# A minibinder on the helical face of a TusA-related sulfurtransferase

The surface covered by this binder consisted of two helical stretches and a short loop on a TusA-related sulfurtransferase from Betaproteobacteria. All structures and binding effects described here are computed estimates that only experiments could confirm.

Target sequence: MKTLDVCGLSCPEPVVRTQAALKALPAGESLAVLADTATARDNILRTATQAGCRVRADNDGDAFRIVLTKA

Starting binder, 89 residues: SLERRFRRIMEELARRHPDQREMAGLVLRYAEELRRESEEAFRELLEVFVDEAREVRGAEGEPETPARNFMLDLGDAIDRLREEVERAR

Co-folded model of the target and the binder:
Amino acid sequence: MKTLDVCGLSCPEPVVRTQAALKALPAGESLAVLADTATARDNILRTATQAGCRVRADNDGDAFRIVLTKA
Amino acid sequence: SLERRFRRIMEELARRHPDQREMAGLVLRYAEELRRESEEAFRELLEVFVDEAREVRGAEGEPETPARNFMLDLGDAIDRLREEVERAR
């Protein structure tokens, strides 16, 4: 599973980079995204859900770990 | 068309924010690719950008940075685009 680290990045970069990584992801595979704000987490979840991904998020220390599975 | 207007907006933002030209290019490329796959996903992405800009604007005391200025202008441009579409109905 590939991991994308968007911690420390200002909007809209976390969402944009996540969308770019999802484009490259083969169908049925998963992407982990590390984000350091609740806003980035929530907006990554929103855009990935609308794009058809199955999504979940967990705390990972001081950050959030988001797992996106491409349909 | 909305796609042509969005492209024009992003090209203008790249001219106004030369230090954010790469980010403007990424936004344009991935929004257009997303639109080709799903109009609904494209519209949700734009709504996210507007929401992010509102949060940036509401964060008092934050230092002015090239990224902050770009995001504020992006949000304003998308809001104006949405208003123009509504008036044209």
């Amino acid at each position: 599973m590939k991991t994308l680290d968007v911690c420390g990045l200002s909007c809209p970069e976390p969402v944009v980079r996540t969308q770019a990584a999802l484009k490259a992801l083969p169908a049925g595979e998963s992407l982990a995204v590390l984000a350091d704000t609740a806003t980035a987490r929530d907006n990554i979840l929103r855009t990935a859900t609308q794009a058809g991904c199955r999504v979940r998020a967990d705390n990972d220390g001081d950050a959030f770990r988001i797992v996106l599975t491409k349909a | 068309s909305l796609e042509r207007r969005f492209r024009r907006i992003m090209e203008e933002l790249a001219r106004r924010h030369p230090d954010q030209r790469e980010m403007a290019g990424l936004v344009l490329r991935y929004a257009e690719e997303l639109r080709r796959e799903s109009e609904e996903a494209f519209r949700e992405l734009l709504e996210v950008f507007v929401d992010e800009a509102r949060e940036v604007r509401g964060a008092e005391g934050e230092p002015e940075t090239p990224a902050r200025n770009f995001m504020l202008d992006l949000g304003d441009a998308i809001d104006r685009l949405r208003e123009e579409v509504e008036r044209a109905r």

On the target, the loop held Cys11 and Pro12, one helical stretch ran from Glu13 to Lys23, and the other included Thr39, Asn43, Arg46, Thr47 and Gln50. The binder met them with its helices 2, 3 and 4. Each round altered the best design so far, called the baseline.

## The faces of binder helices 2 and 3

Round 1 combined F49I and E55Y, and the predicted interaction was severely undermined. Binder Phe49 had rested on target Pro12 and Val16, while binder Glu55 had hydrogen-bonded to target Thr39. The variant had no reliable pose, so either the lost aromatic surface or the bulky replacement for a hydrogen-bonding carboxylate could have been responsible.

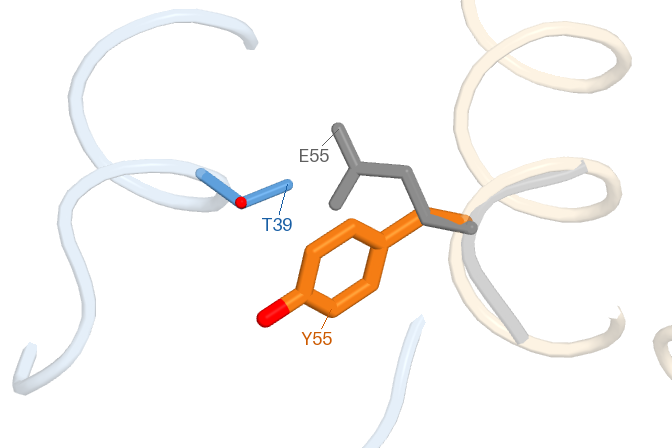
E55Y laid onto the earlier pose near target Thr39, with the old side chain gray, the new one orange and target residues blue. Here and below, any dashes link polar atoms that lie close in one sampled model; the text goes by what most predictions agree on, which may be fewer bonds.

After E37N and A41S in round 2, the binder was predicted to hold the target far more loosely than the baseline did. Binder Glu37 had formed a salt bridge with target Lys23, and binder Ala41 had lain against target Gln50. Asparagine lacks the charge for that bridge and serine adds polarity, but without a credible model of the complex their effects could not be separated.

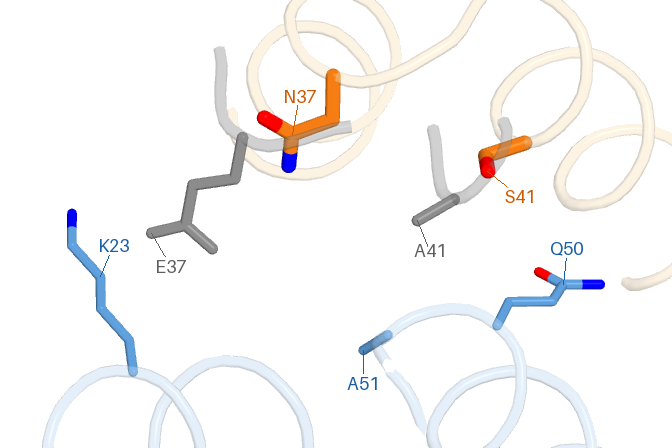
A41S and E37N with target Lys23, Gln50 and Ala51.

With Y30H and G58R in place, the round 3 binder appeared to underperform the baseline in predicted binding. Binder Tyr30 had covered target Ala20, whereas histidine also reached Val16 and Gln19, hydrogen-bonding to the latter. Binder position 58 made no lasting contact in either form. Elsewhere, binder Leu26 gained packing, but Ala41 and Glu44 lost their hold on the target's Arg46 and Gln50 patch, which may have outweighed the gains.

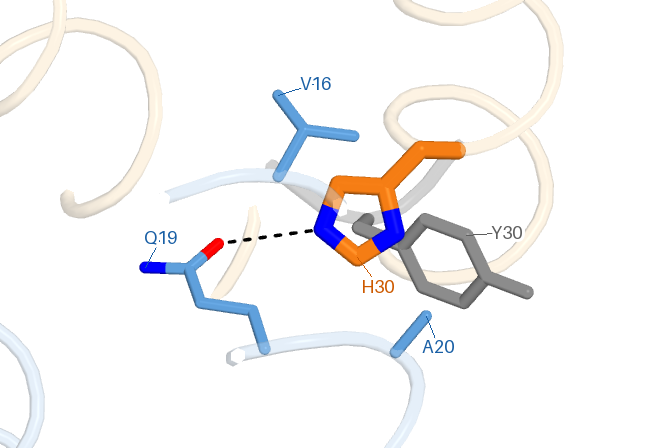
Y30H with target Val16, Gln19 and Ala20.

Round 4 introduced Y30W and L74H, and the modelled affinity sank far below the baseline. No dependable pose emerged. Tryptophan may have been too large for the place over target Ala20, or histidine too polar to replace binder Leu74, which had grazed target Pro12.

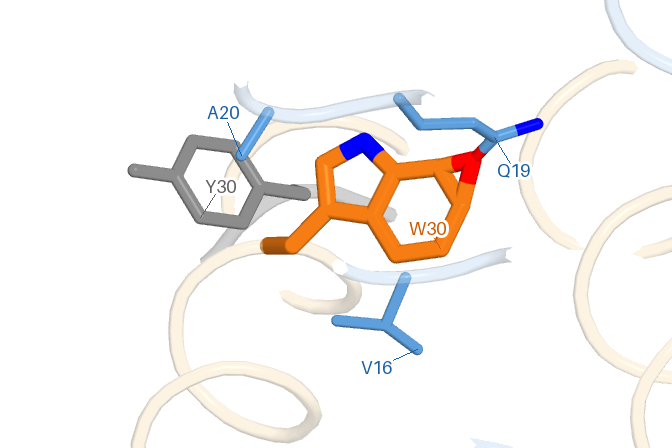
Y30W with target Val16, Gln19 and Ala20.

Carrying D51V in round 5, the computed complex appeared far less stable than the baseline. Binder Asp51 had formed a salt bridge with target Arg46, and the valine variant could not be placed with confidence. Valine cannot pair with arginine and is also less suited to helices than most hydrophobic residues. Since this change came alone, it marked position 51 as important, probably for its charge.

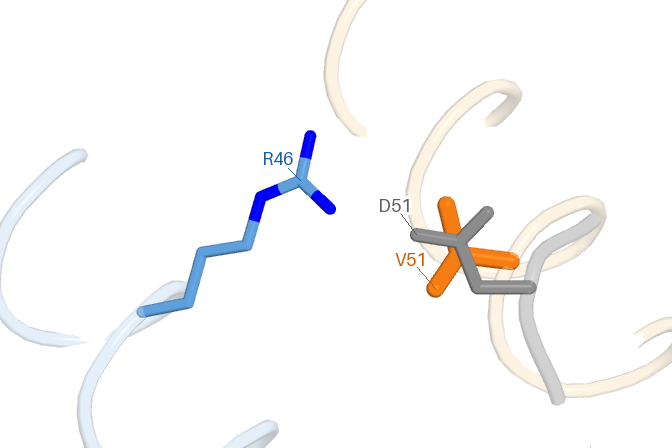
D51V with target Arg46.

## Binder residues near target Thr47 and Gln19

Due to A31G and E44M in round 6, the predicted interaction was reinforced, and this variant became the baseline. Binder Glu44 had bridged to target Arg46 and leaned on Gln50. Methionine gave up the bridge but packed against Arg46, Thr47 and Gln50, while binder Val48 lost contact with Arg46. A flexible nonpolar chain plausibly suited the carbon-rich parts of these polar residues. Binder position 31 had no persistent target contact, although a contribution from the glycine could not be excluded.

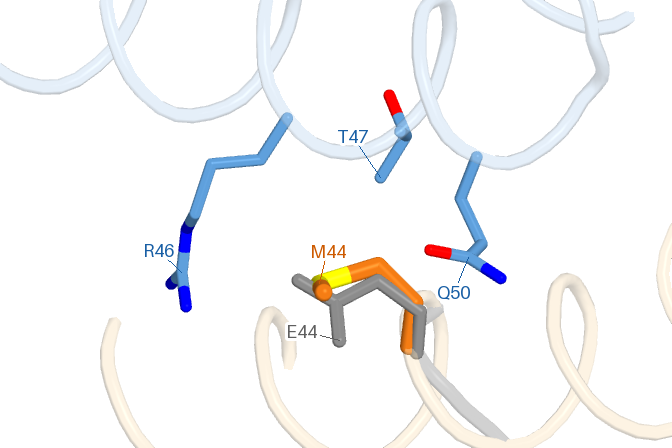
E44M with target Arg46, Thr47 and Gln50.

After L45S in round 7, the binder was expected to grip the target much more loosely than the baseline did. Binder Leu45 had only brushed target Val15 and Thr47, and serine kept neither contact. The pose shifted: binder Met23 left target Glu13 and Val16, and binder Tyr30 moved from target Ala20 to Val15 and Val16. The leucine therefore seemed to support the arrangement of the interface despite touching it so lightly.

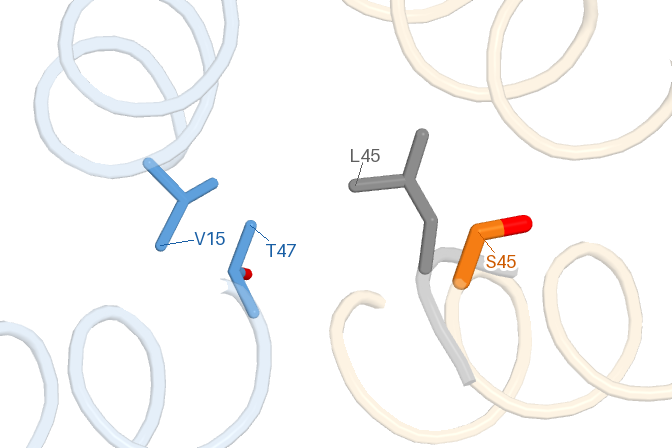
L45S with target Val15 and Thr47.

With L34T in round 8, the binder appeared to fall short of the baseline's predicted binding. A faint contact from binder Leu34 to target Gln19 gave way to an equally faint one with Lys23. Binder Phe70 also lost its packing on target Pro12, suggesting that the shorter, branched threonine disturbed how the helices sat.

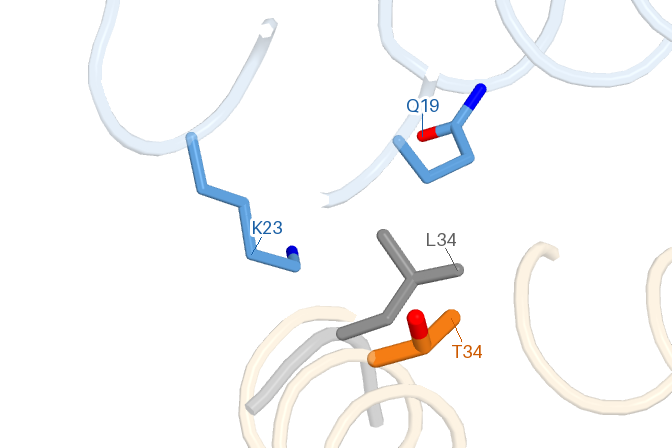
L34T with target Gln19 and Lys23.

## The target's Cys11 and Pro12 loop and its surroundings

Round 9 tested F70Y, and the predicted affinity dropped below the baseline. Either ring at binder position 70 lay against target Pro12, and binder Glu52 even gained packing on target Asn43. The contacts did not explain the decline, though the added hydroxyl may have been unwelcome in a nonpolar setting.

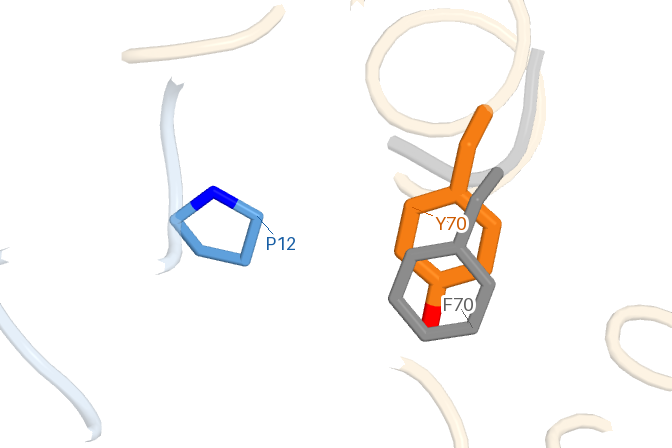
F70Y with target Pro12.

Carrying E52K and V56Y in round 10, the modelled complex appeared much less stable than the baseline. Binder Glu52 had packed on target Cys11 and hydrogen-bonded to Asn43, and binder Val56 had just reached Cys11. The variant yielded no trustworthy pose. Charge reversal and added bulk beside the loop were both possible causes.

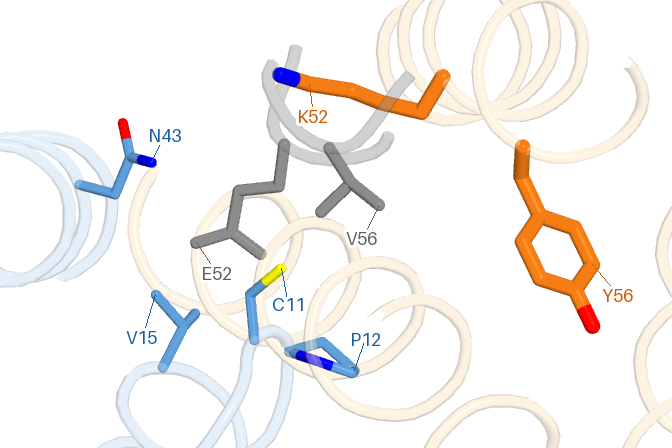
E52K and V56Y laid onto the earlier pose, with target Cys11, Pro12, Val15 and Asn43.

Round 11 paired R8E with A67M, which reinforced the computed interaction, and both were carried forward. Binder Ala67 had skimmed only target Ser10, whereas methionine extended lightly along Ser10, Cys11, Pro12 and Glu13. Fuller coverage of the loop was a plausible benefit. Binder position 8, in helix 1, stayed clear of the target, but its charge reversal may also have mattered.

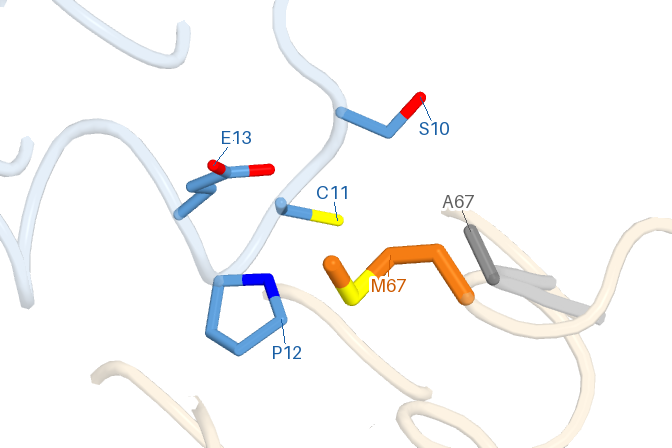
A67M with target Ser10, Cys11, Pro12 and Glu13.

After E40L and V48L in round 12, the binder was predicted to hold on far more weakly than the baseline did. Binder Glu40 had scarcely met target Gln50, while binder Val48 had packed against target Asn43 and Thr47. With no convincing pose to inspect, crowding by the longer leucine at 48 remained a guess, as did the cost of losing the charge at 40.

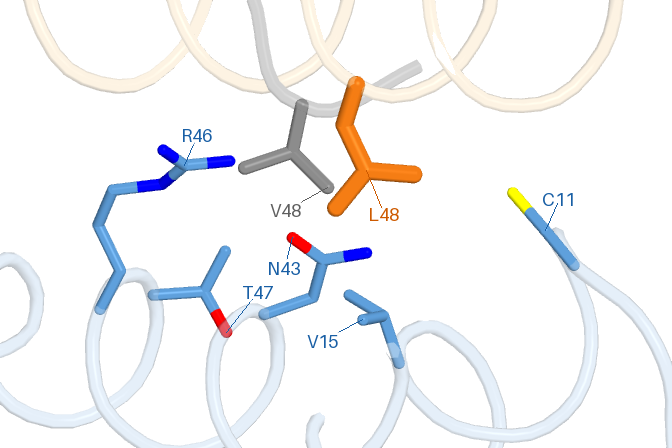
V48L with target Cys11, Val15, Asn43, Arg46 and Thr47.

With E52K and M71L in round 13, the binder appeared to trail the baseline badly in predicted binding. Binder Met71 had covered target Cys11 and Pro12, near the Glu52 hydrogen bond to target Asn43. Again no pose was reliable. The lysine shared with round 10 drew suspicion, although neither round tested it alone.

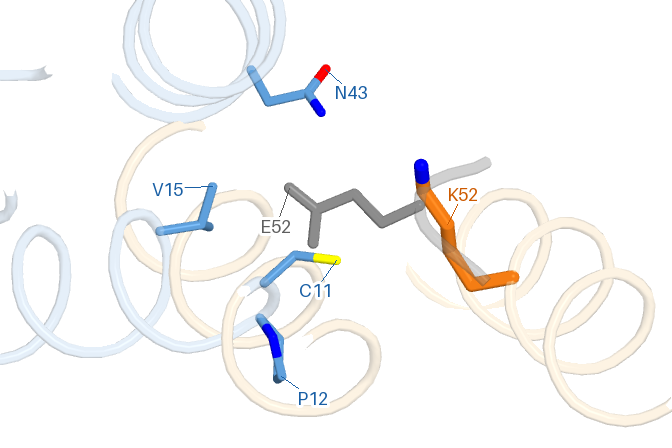
E52K laid onto the earlier pose, with target Cys11, Pro12, Val15 and Asn43.

## Across the site from target Gln50 to Pro12

Round 14 brought E22Q and A41E, and the expected affinity fell below the baseline. Binder Glu22 had formed a salt bridge with target Arg17 in the baseline, and glutamine made no stable contact. Glutamate at binder position 41 kept alanine's packing on target Gln50 and Ala51, while binder Glu33 lost its packing on target Lys23. The missing bridge or the new charge against the target could have accounted for the loss.

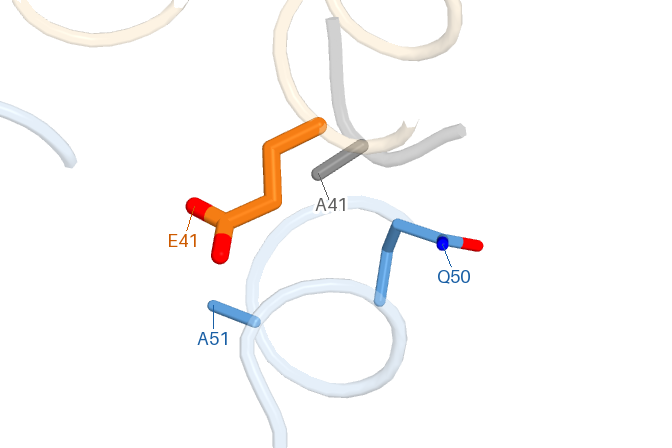
A41E with target Gln50 and Ala51.

Carrying V27W and E40Q in round 15, the predicted complex appeared far less stable than the baseline. Binder Val27 had sat against target Val16, and the variant had no well-defined pose. Tryptophan may have overfilled that space. However, both changes to binder Glu40, at the edge of target Gln50, had now accompanied large losses, so it could not be dismissed.

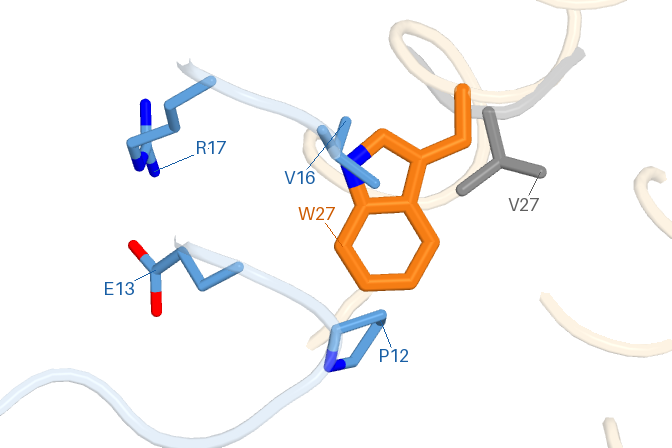
V27W laid onto the earlier pose, with target Pro12, Glu13, Val16 and Arg17.

Due to E37R in round 16, the modelled interaction was greatly weakened. The salt bridge from binder Glu37 to target Lys23 vanished, and arginine merely grazed target Ala51. Binder Tyr30 gained target Gln19, but binder Val27 and Met44 lost target Val16 and Thr47, respectively. Together with round 2, this suggested that Lys23 needed an acidic partner here.

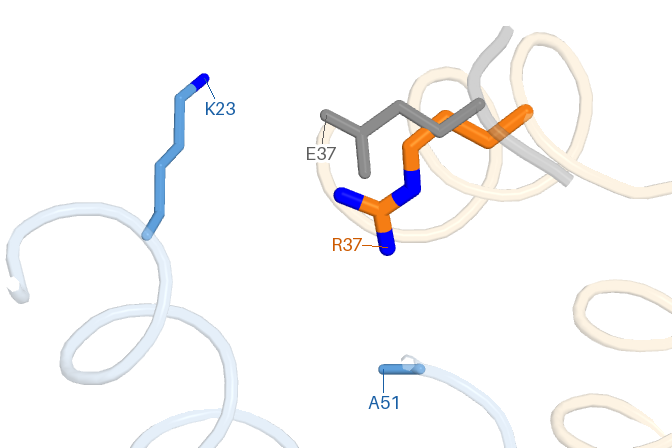
E37R with target Lys23 and Ala51.

After L34R and E52D in round 17, the binder was expected to hold the target far more loosely than the baseline did. Binder Leu34 had lightly touched target Gln19 and Ala51, and no believable pose was found for the variant. Arginine may have been repelled by target Lys23, while aspartate kept the charge of binder Glu52 but may have been too short to reach target Asn43.

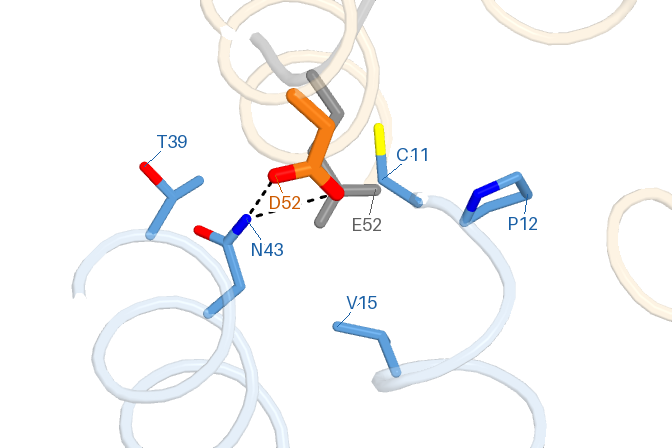
E52D with target Cys11, Pro12, Val15, Thr39 and Asn43.

With M71L alone in round 18, the binder was predicted to outbind the baseline, and the change was kept. Leucine at binder position 71 packed on target Cys11 and Pro12 as methionine had, while binder Met23 lost a contact with Pro12. The contacts offered no clear explanation, though leucine's lower flexibility may have helped. This result also pointed to E52K as the likely cause of the loss in round 13.

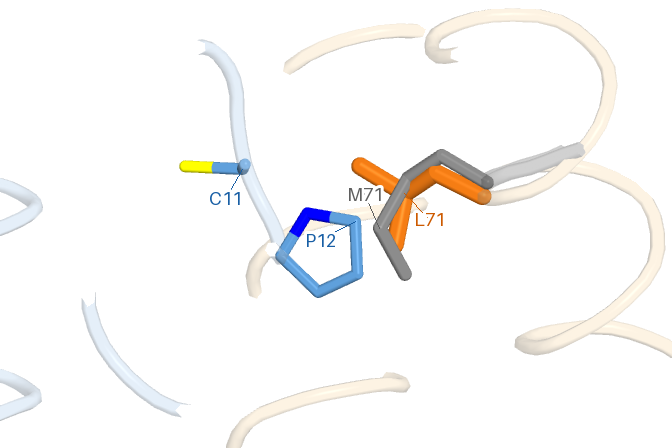
M71L with target Cys11 and Pro12.

## What the target surface favored

The round 18 design was the best overall, carrying R8E, A31G, E44M, A67M and M71L. Its predicted binding was far better than the starting binder's, and its interface was modelled with confidence.

Final binder: SLERRFREIMEELARRHPDQREMAGLVLRYGEELRRESEEAFRMLLEVFVDEAREVRGAEGEPETPMRNFLLDLGDAIDRLREEVERAR

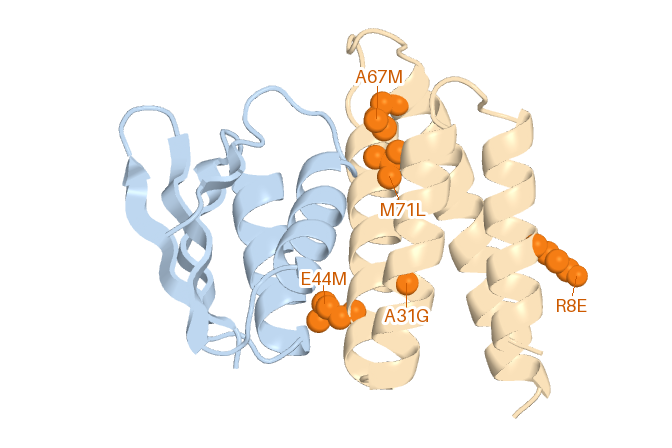
The final complex, with the target pale blue, the binder pale orange and side chains that differ from the start as orange spheres.

The predictions favored nonpolar cover for the target's Cys11 and Pro12 loop, supplied by binder Phe49, Met67, Phe70 and Leu71. Binder Met23, Leu26, Val27 and Phe49 surrounded target Val16, and Tyr30 lay over target Ala20 and Lys23. Along the target's other helix, the preferred design used small Ala41, flexible Met44 and compact Val48, with leucines at binder positions 34 and 45 apparently supporting the fit.

Around this packing, the predictions favored acidic binder residues: Glu37 for target Lys23, Asp51 for Arg46, Glu52 for Asn43 and Glu55 for Thr39. The evidence was most direct for positions 37 and 51, which were changed alone. The models argued against removing those charges, placing lysine at 52, or putting polar groups at 34, 45 and 70. Larger side chains at 27, 30 and 48 also looked risky, although each had been tested only alongside another change.